# Designing a minibinder for a CsbD-like protein

The target is a CsbD-like domain-containing protein from Burkholderiales.

Target sequence: MNEDQVEGVGEKVKGKINEGVGKMTDDPAQEAKGDAQQIAGEARKEVGDAKEDVKDAAEDAADRADDAPAPAP

Starting binder sequence: SMLEAKAAQVERDIPVVSQILRDGRRELRGLGASDAAIDRVIDDGMELFLGHVKNFLPSADTADVRRRVMARIN

Structure prediction before any mutation:
Amino acid sequence: MNEDQVEGVGEKVKGKINEGVGKMTDDPAQEAKGDAQQIAGEARKEVGDAKEDVKDAAEDAADRADDAPAPAP
Amino acid sequence: SMLEAKAAQVERDIPVVSQILRDGRRELRGLGASDAAIDRVIDDGMELFLGHVKNFLPSADTADVRRRVMARIN
């Protein structure tokens, strides 16, 4: 879990609220703002997810190095 | 009247916003986010909604709206 994942979800939540309010008040500019925030929030979360995948891959590579056979006597 | 129509719209918004906040909390919990991070996201979303309510219907009791949204997500 990292900041980009958390902030991405937060932006998505705000975007959904802005979109819903825009639809309910017949305010297409507010709706478009909400749509843009949802897209940006999802993209930021996806960046966070990718960072976790890279971190997991780096940890797996380090584990394989630790498991490597010792040089034979 | 227009005031009644606006009040009815705010009433319809409450369960929608509550569901948005519940879904966000569920997603953050699935990521393993701390309670403090979850609370911050809910508070930020709540303040955004209450700002819209106040702008849309200045006579609205936003403290009551907050309580009603929170009751649906707790």

All structures and outcomes described here are computational predictions, and none rests on a binding measurement.

## The patch around target M24 and V21

The first design makes the change Q9K in the binder's first helix, and computed binding stays about level. The glutamine lies against target M24, whereas the lysine leaves that methionine and forms a salt bridge with target D26. One contact appears to be traded for another of similar worth. The starting sequence remains the incumbent, the best design so far and the one on which the next is built.

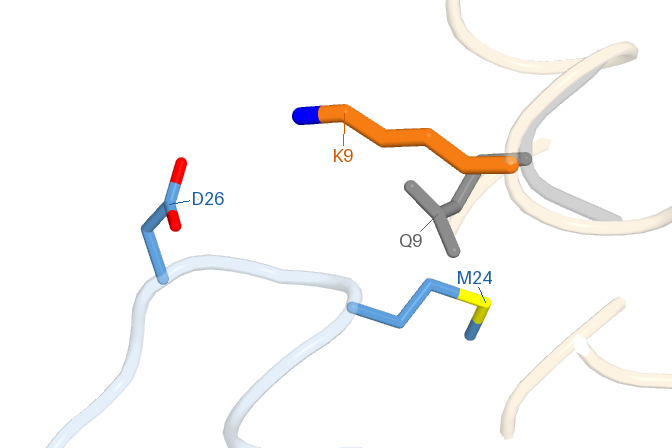
Binder Q9K beside target M24 and D26, with the old side chain in gray, the new one in orange and target residues in blue. In every panel, a dashed line is a polar contact in that particular model; some don't hold up in repeat predictions, and the text doesn't count them.

With Q9V at the same position, the modelled interface deteriorates. Valine touches target M24 just as glutamine does, so the contacts alone do not explain the loss. Its short, β-branched side chain may sit less comfortably in a helix. Q9 stays.

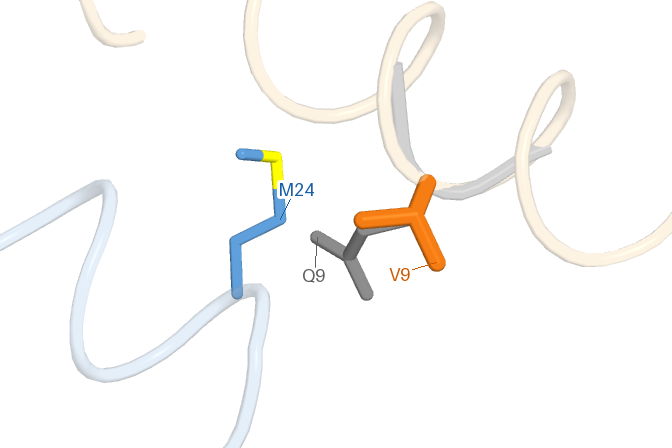
Binder Q9V next to target M24.

H52K, in the binder's second helix, underperforms in silico. The histidine hydrogen-bonds to target N18 and rests on target V21. Lysine keeps both partners, but the binder moves on the target: its D13 and F49 come against target V21, while its L31 parts from target K45 and its F56 from target T25. The cost may lie in this rearrangement, which reaches both ends of the interface.

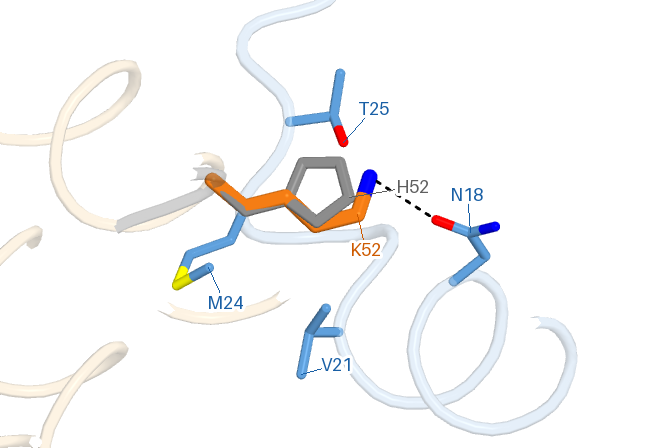
Binder H52K with target N18, V21, M24 and T25, the old binder superimposed on the new pose.

The next design carries H52N, and the modelled interface improves. Asparagine preserves the contact with target V21 but directs its hydrogen bond to target Q30 in place of N18. A compact amide can both donate and accept hydrogen bonds, and it plausibly fits this partly polar site better than the histidine ring. This design becomes the incumbent.

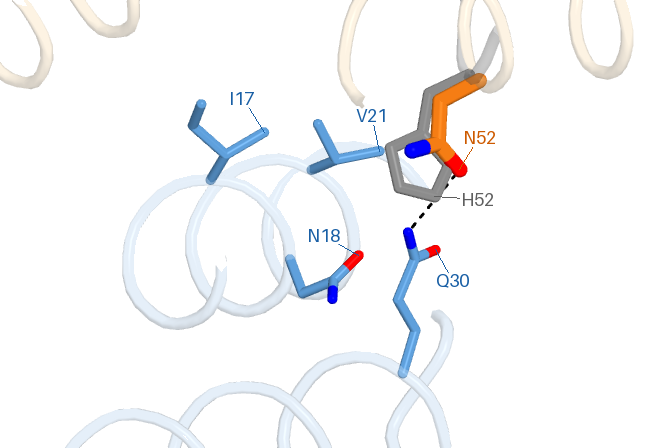
Binder H52N among target I17, N18, V21 and Q30.

## The target helix from V6 to V13

R40N, also in the second helix, leaves computed binding essentially unchanged. Although the arginine forms a salt bridge with target E7 in the starting design, it has no lasting partner in the incumbent, and asparagine finds none either. There seems to be little at stake here, and R40 is retained.

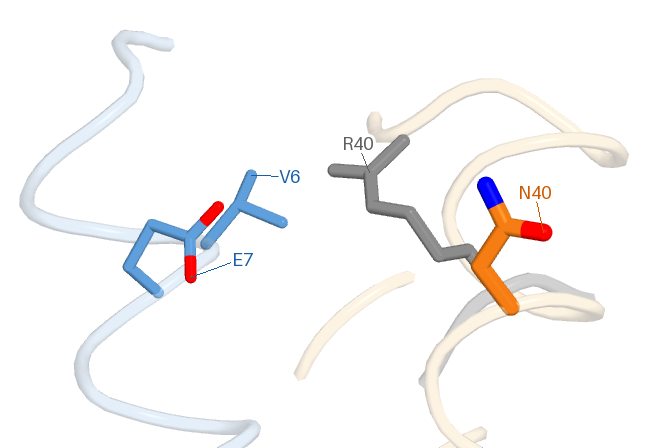
Binder R40N shown with target V6 and E7.

G24Y, in the first helix, is strongly disfavored by the calculation. The glycine only grazes target V9 and V13, while tyrosine presses on both and on target K12. Around it the fit changes: binder I20 loses target V13, binder L31 loses target Q5, and binder L31 and A33 meet target M1. Glycine probably lets the helices approach closely, so that a large ring makes its own contacts at its neighbors' expense.

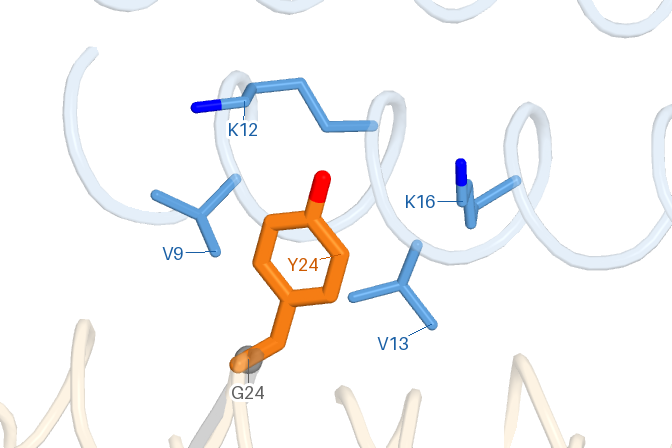
Binder G24Y with target V9, K12, V13 and K16.

## Charged flanks and the surface around target I17

Q9K is now made on the incumbent that carries N52, and computed binding goes up. This time the lysine keeps the glutamine's contact with target M24 while adding the salt bridge to target D26. Its hydrocarbon stem suits the methionine, and its charged tip suits the aspartate. The same change is neutral alongside H52, which shows how the worth of a residue can depend on the rest of the binder. The incumbent now carries K9 and N52.

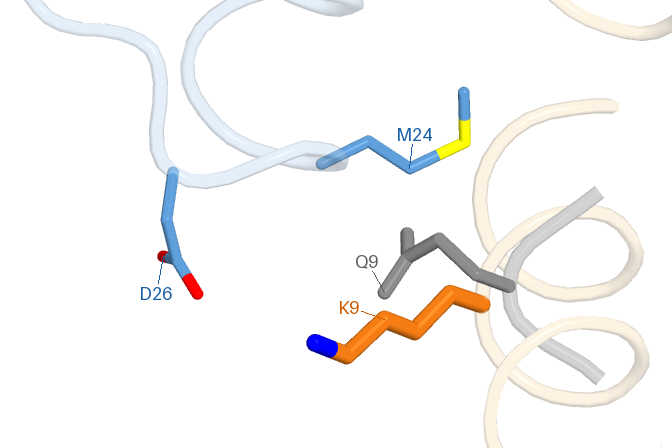
Binder Q9K in relation to target M24 and D26.

A design combining K9Y with G45Y, in the second helix, underperforms by a wide margin in silico. The binder can no longer be placed reliably, so neither tyrosine has contacts to interpret. In the incumbent, K9 engages target M24 and D26, and G45 just brushes target I17. Loss of the positive charge and crowding at the glycine are both plausible causes, but the pair does not separate them.

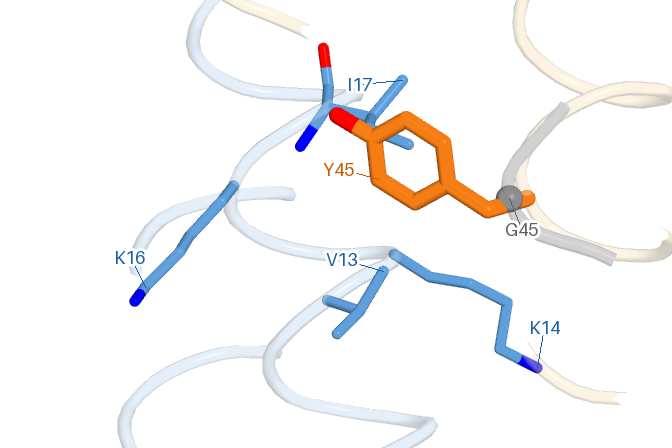
Binder G45Y with target V13, K14, K16 and I17, the variant superimposed on the earlier design's pose.

When E27K in the first helix is paired with V41G in the second, computed binding drops sharply. Binder E27 lies against target V9 and K45 and forms a salt bridge with target K12, although the like-charged target E42 is close. Lysine keeps only the V9 contact and brings its positive charge near target K12 and K16. Meanwhile, glycine gives up the valine's packing against target G10 and V13. Charge repulsion and lost packing could each contribute, and neither change is kept.

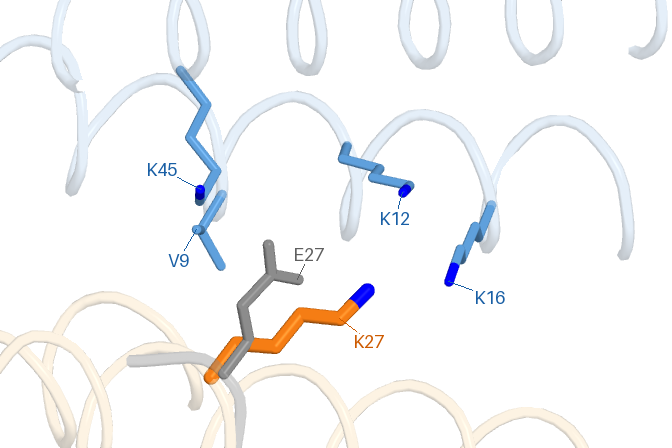
Binder E27K among target V9, K12, K16 and K45.

The conservative change K9R is disfavored by the calculation. Arginine retains the contact with target M24 and the salt bridge to target D26, and even adds a hydrogen bond to the M24 backbone. These local contacts do not account for the outcome. Farther along the helix, binder E27 loses touch with target K45, so accommodating the larger charged group may carry a cost elsewhere. Lysine stays.

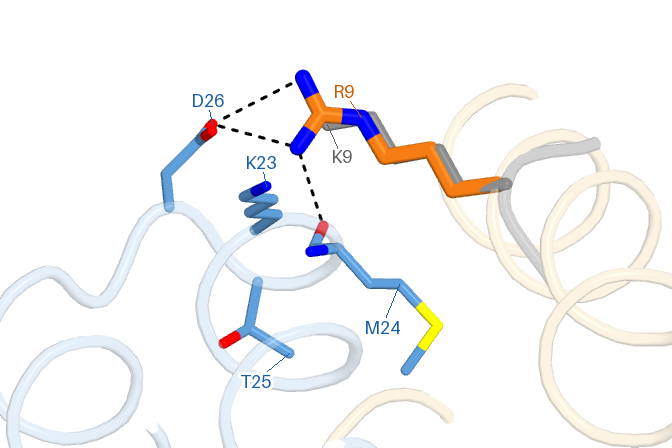
Binder K9R alongside target K23, M24, T25 and D26.

With L48D in the second helix, the modelled interface deteriorates. Leucine covers target K14 and I17, and aspartate exchanges that packing for a hydrogen bond to target N18. Binder V17 and F49 now reach target I17, and binder N52 also bonds to N18, while binder V41 loses target V13. The gains apparently fail to make up for putting a short, charged side chain where a nonpolar one shields the target's surface.

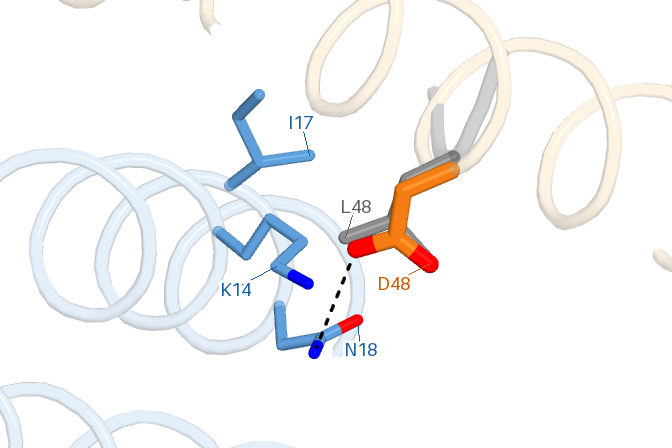
Binder L48D facing target K14, I17 and N18.

## The ends of the interface and the surface beyond

L31W, late in the first helix, sends computed binding steeply down. The leucine fits against target Q5 and K45, but with tryptophan the prediction settles on no trustworthy arrangement of the complex. The fused rings may be too large or wrongly shaped for this site, though there are no dependable new contacts to confirm that. L31 remains.

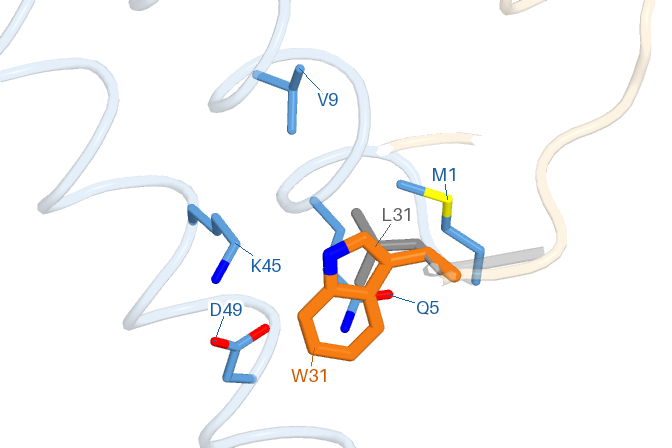
Binder L31W with target M1, Q5, V9, K45 and D49.

A design with D13G in the first helix and R68Q in the third outperforms the incumbent in silico. The aspartate's contact with target M24 disappears, as does one between binder F56 and the same methionine. Position 68 has no persistent target partner before or after. The contacts thus offer no clear explanation. Removing a carboxylate from beside a nonpolar residue might help, but neither change is tested alone, so neither can take the credit. Both join K9 and N52 in the new incumbent.

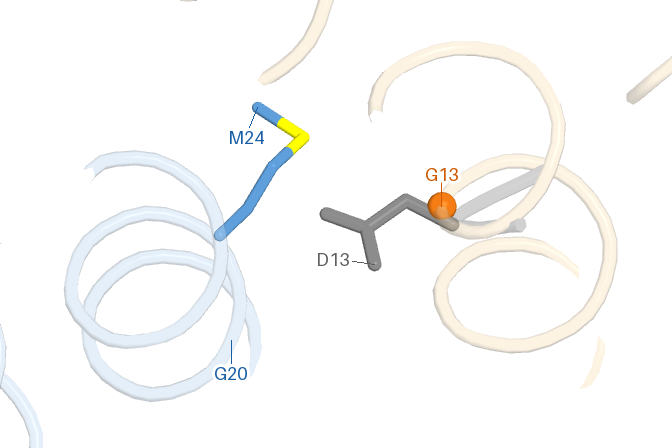
Binder D13G near target G20 and M24.

L3E and A7R, made together early in the first helix, have no appreciable effect on computed binding. Neither position engages the target with its old or new side chain, which is probably why the added charges matter so little. The incumbent stands.

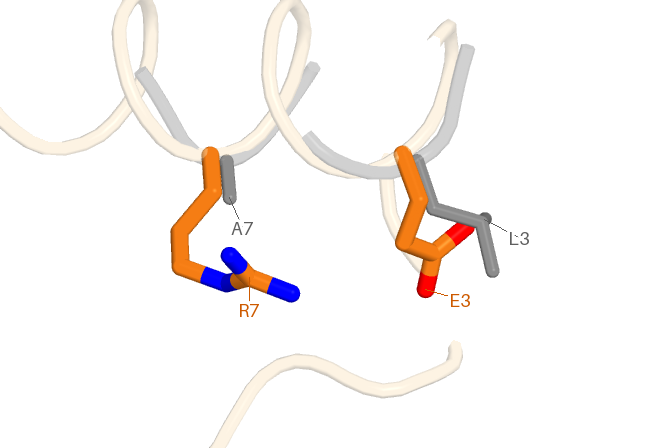
Binder L3E and A7R, with no target residue near enough to be drawn.

Combining K9V with N52L makes the modelled interface deteriorate severely. Valine still touches target M24 but cannot form the salt bridge to target D26. Leucine lies against target V21 and Q30 but cannot supply the hydrogen bond to Q30. New packing appears elsewhere, with binder V16, V17 and L48 meeting target M24, I17 and N18, respectively. The result suggests that extra packing is a poor substitute for these polar pairings, although the share of each change is unknown.

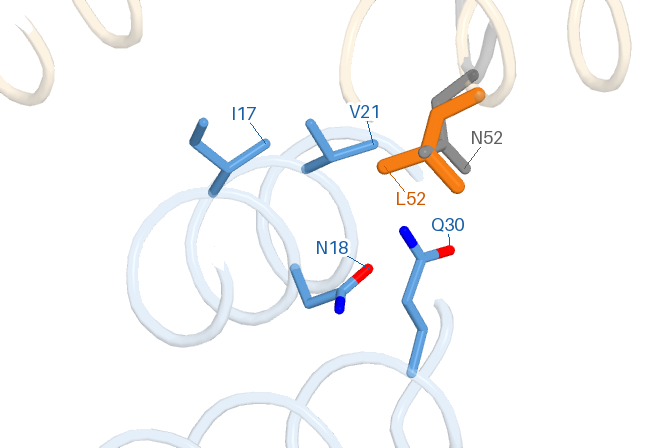
Binder N52L among target I17, N18, V21 and Q30.

L31F performs on a par with the incumbent in silico. Phenylalanine keeps the leucine's contacts with target Q5 and K45 and extends to target M1, V6 and V9, while binder A37 also reaches target V6. The site evidently accommodates a phenyl ring more readily than tryptophan's indole, yet the wider footprint brings no predicted advantage. Leucine is retained.

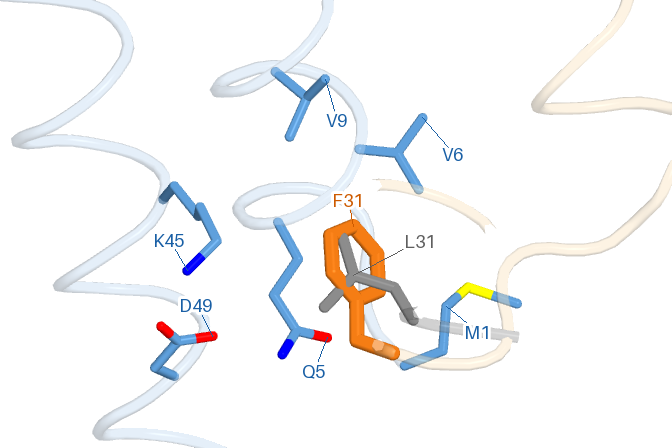
Binder L31F with target M1, Q5, V6, V9, K45 and D49.

The calculation is indifferent to A60V, in a binder loop, together with V69I, in the third helix. Neither position holds a contact with the target before or after. Binder V17 and F49 do settle against target I17, presumably through a small indirect adjustment, but the changes are not carried forward.

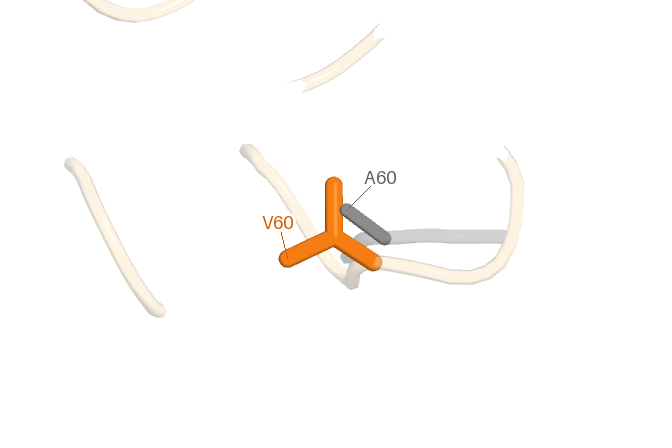
Binder A60V, with no target residue close enough to appear.

With N52K, computed binding goes down. Like asparagine, lysine touches target V21 and hydrogen-bonds to target Q30. It also lies along Q30, and binder V17 gains a contact with target I17. A bond to Q30 is therefore not sufficient by itself. Since lysine also underperforms histidine at this position, its length, flexibility or charge may be the liability. N52 stays.

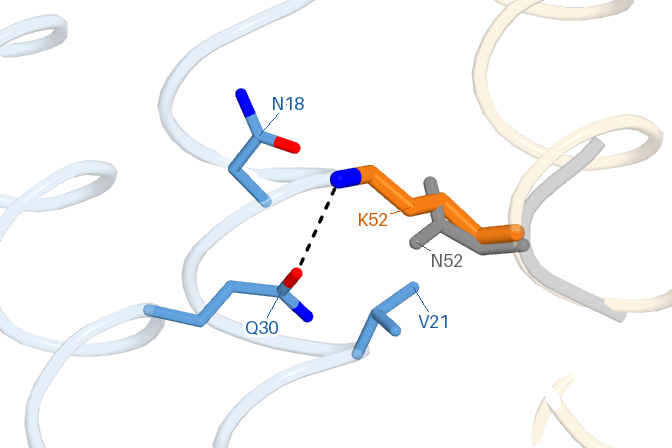
Binder N52K beside target N18, V21 and Q30.

## The interface as a whole

The best design overall carries Q9K, D13G, H52N and R68Q. It far outperforms the starting design in silico, and its interface is predicted with confidence.

Final binder sequence: SMLEAKAAKVERGIPVVSQILRDGRRELRGLGASDAAIDRVIDDGMELFLGNVKNFLPSADTADVRRQVMARIN

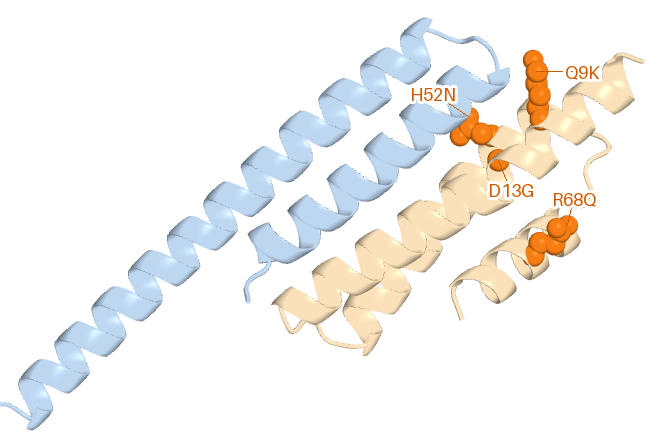
The whole final complex, with the target in pale blue, the binder in pale orange and the side chains that differ from the start as orange spheres.

The predictions favor a binder that lays the nonpolar faces of two helices along the target. From the first helix, I20 meets target V13, K16 and I17, L28 meets target V6 and V9, and L31 meets target Q5 and K45. From the second, V41 covers target G10 and V13, L48 covers target K14 and I17, F49 rests on target V21, and F56 on target T25. Of these, binder I20, L28, F49 and F56 are never varied, so their roles are inferred from the modelled structure alone. Leucine is preferred to aspartate at binder position 48, and position 31 accepts leucine or phenylalanine.

Around this core, the calculation favors particular polar residues. Lysine at binder position 9 spans target M24 and D26 once N52 is present, and arginine does not replace it. A short, neutral amide at binder position 52 suits target V21 and Q30 better than histidine or lysine. Binder E27 complements target K12, although it is tested only jointly with V41. G13 and Q68 are likewise supported only as a pair.

The predictions argue against tyrosine at the closely approaching G24, and possibly at G45, as well as tryptophan at binder position 31. They also disfavor reversing the charge of E27 while stripping V41 of its side chain, or making binder positions 9 and 52 both nonpolar. Changes confined to positions out of contact with the target make little difference, and added contacts often bring no computed gain. What this target appears to want is a close nonpolar fit, bordered by polar side chains of suitable charge and reach.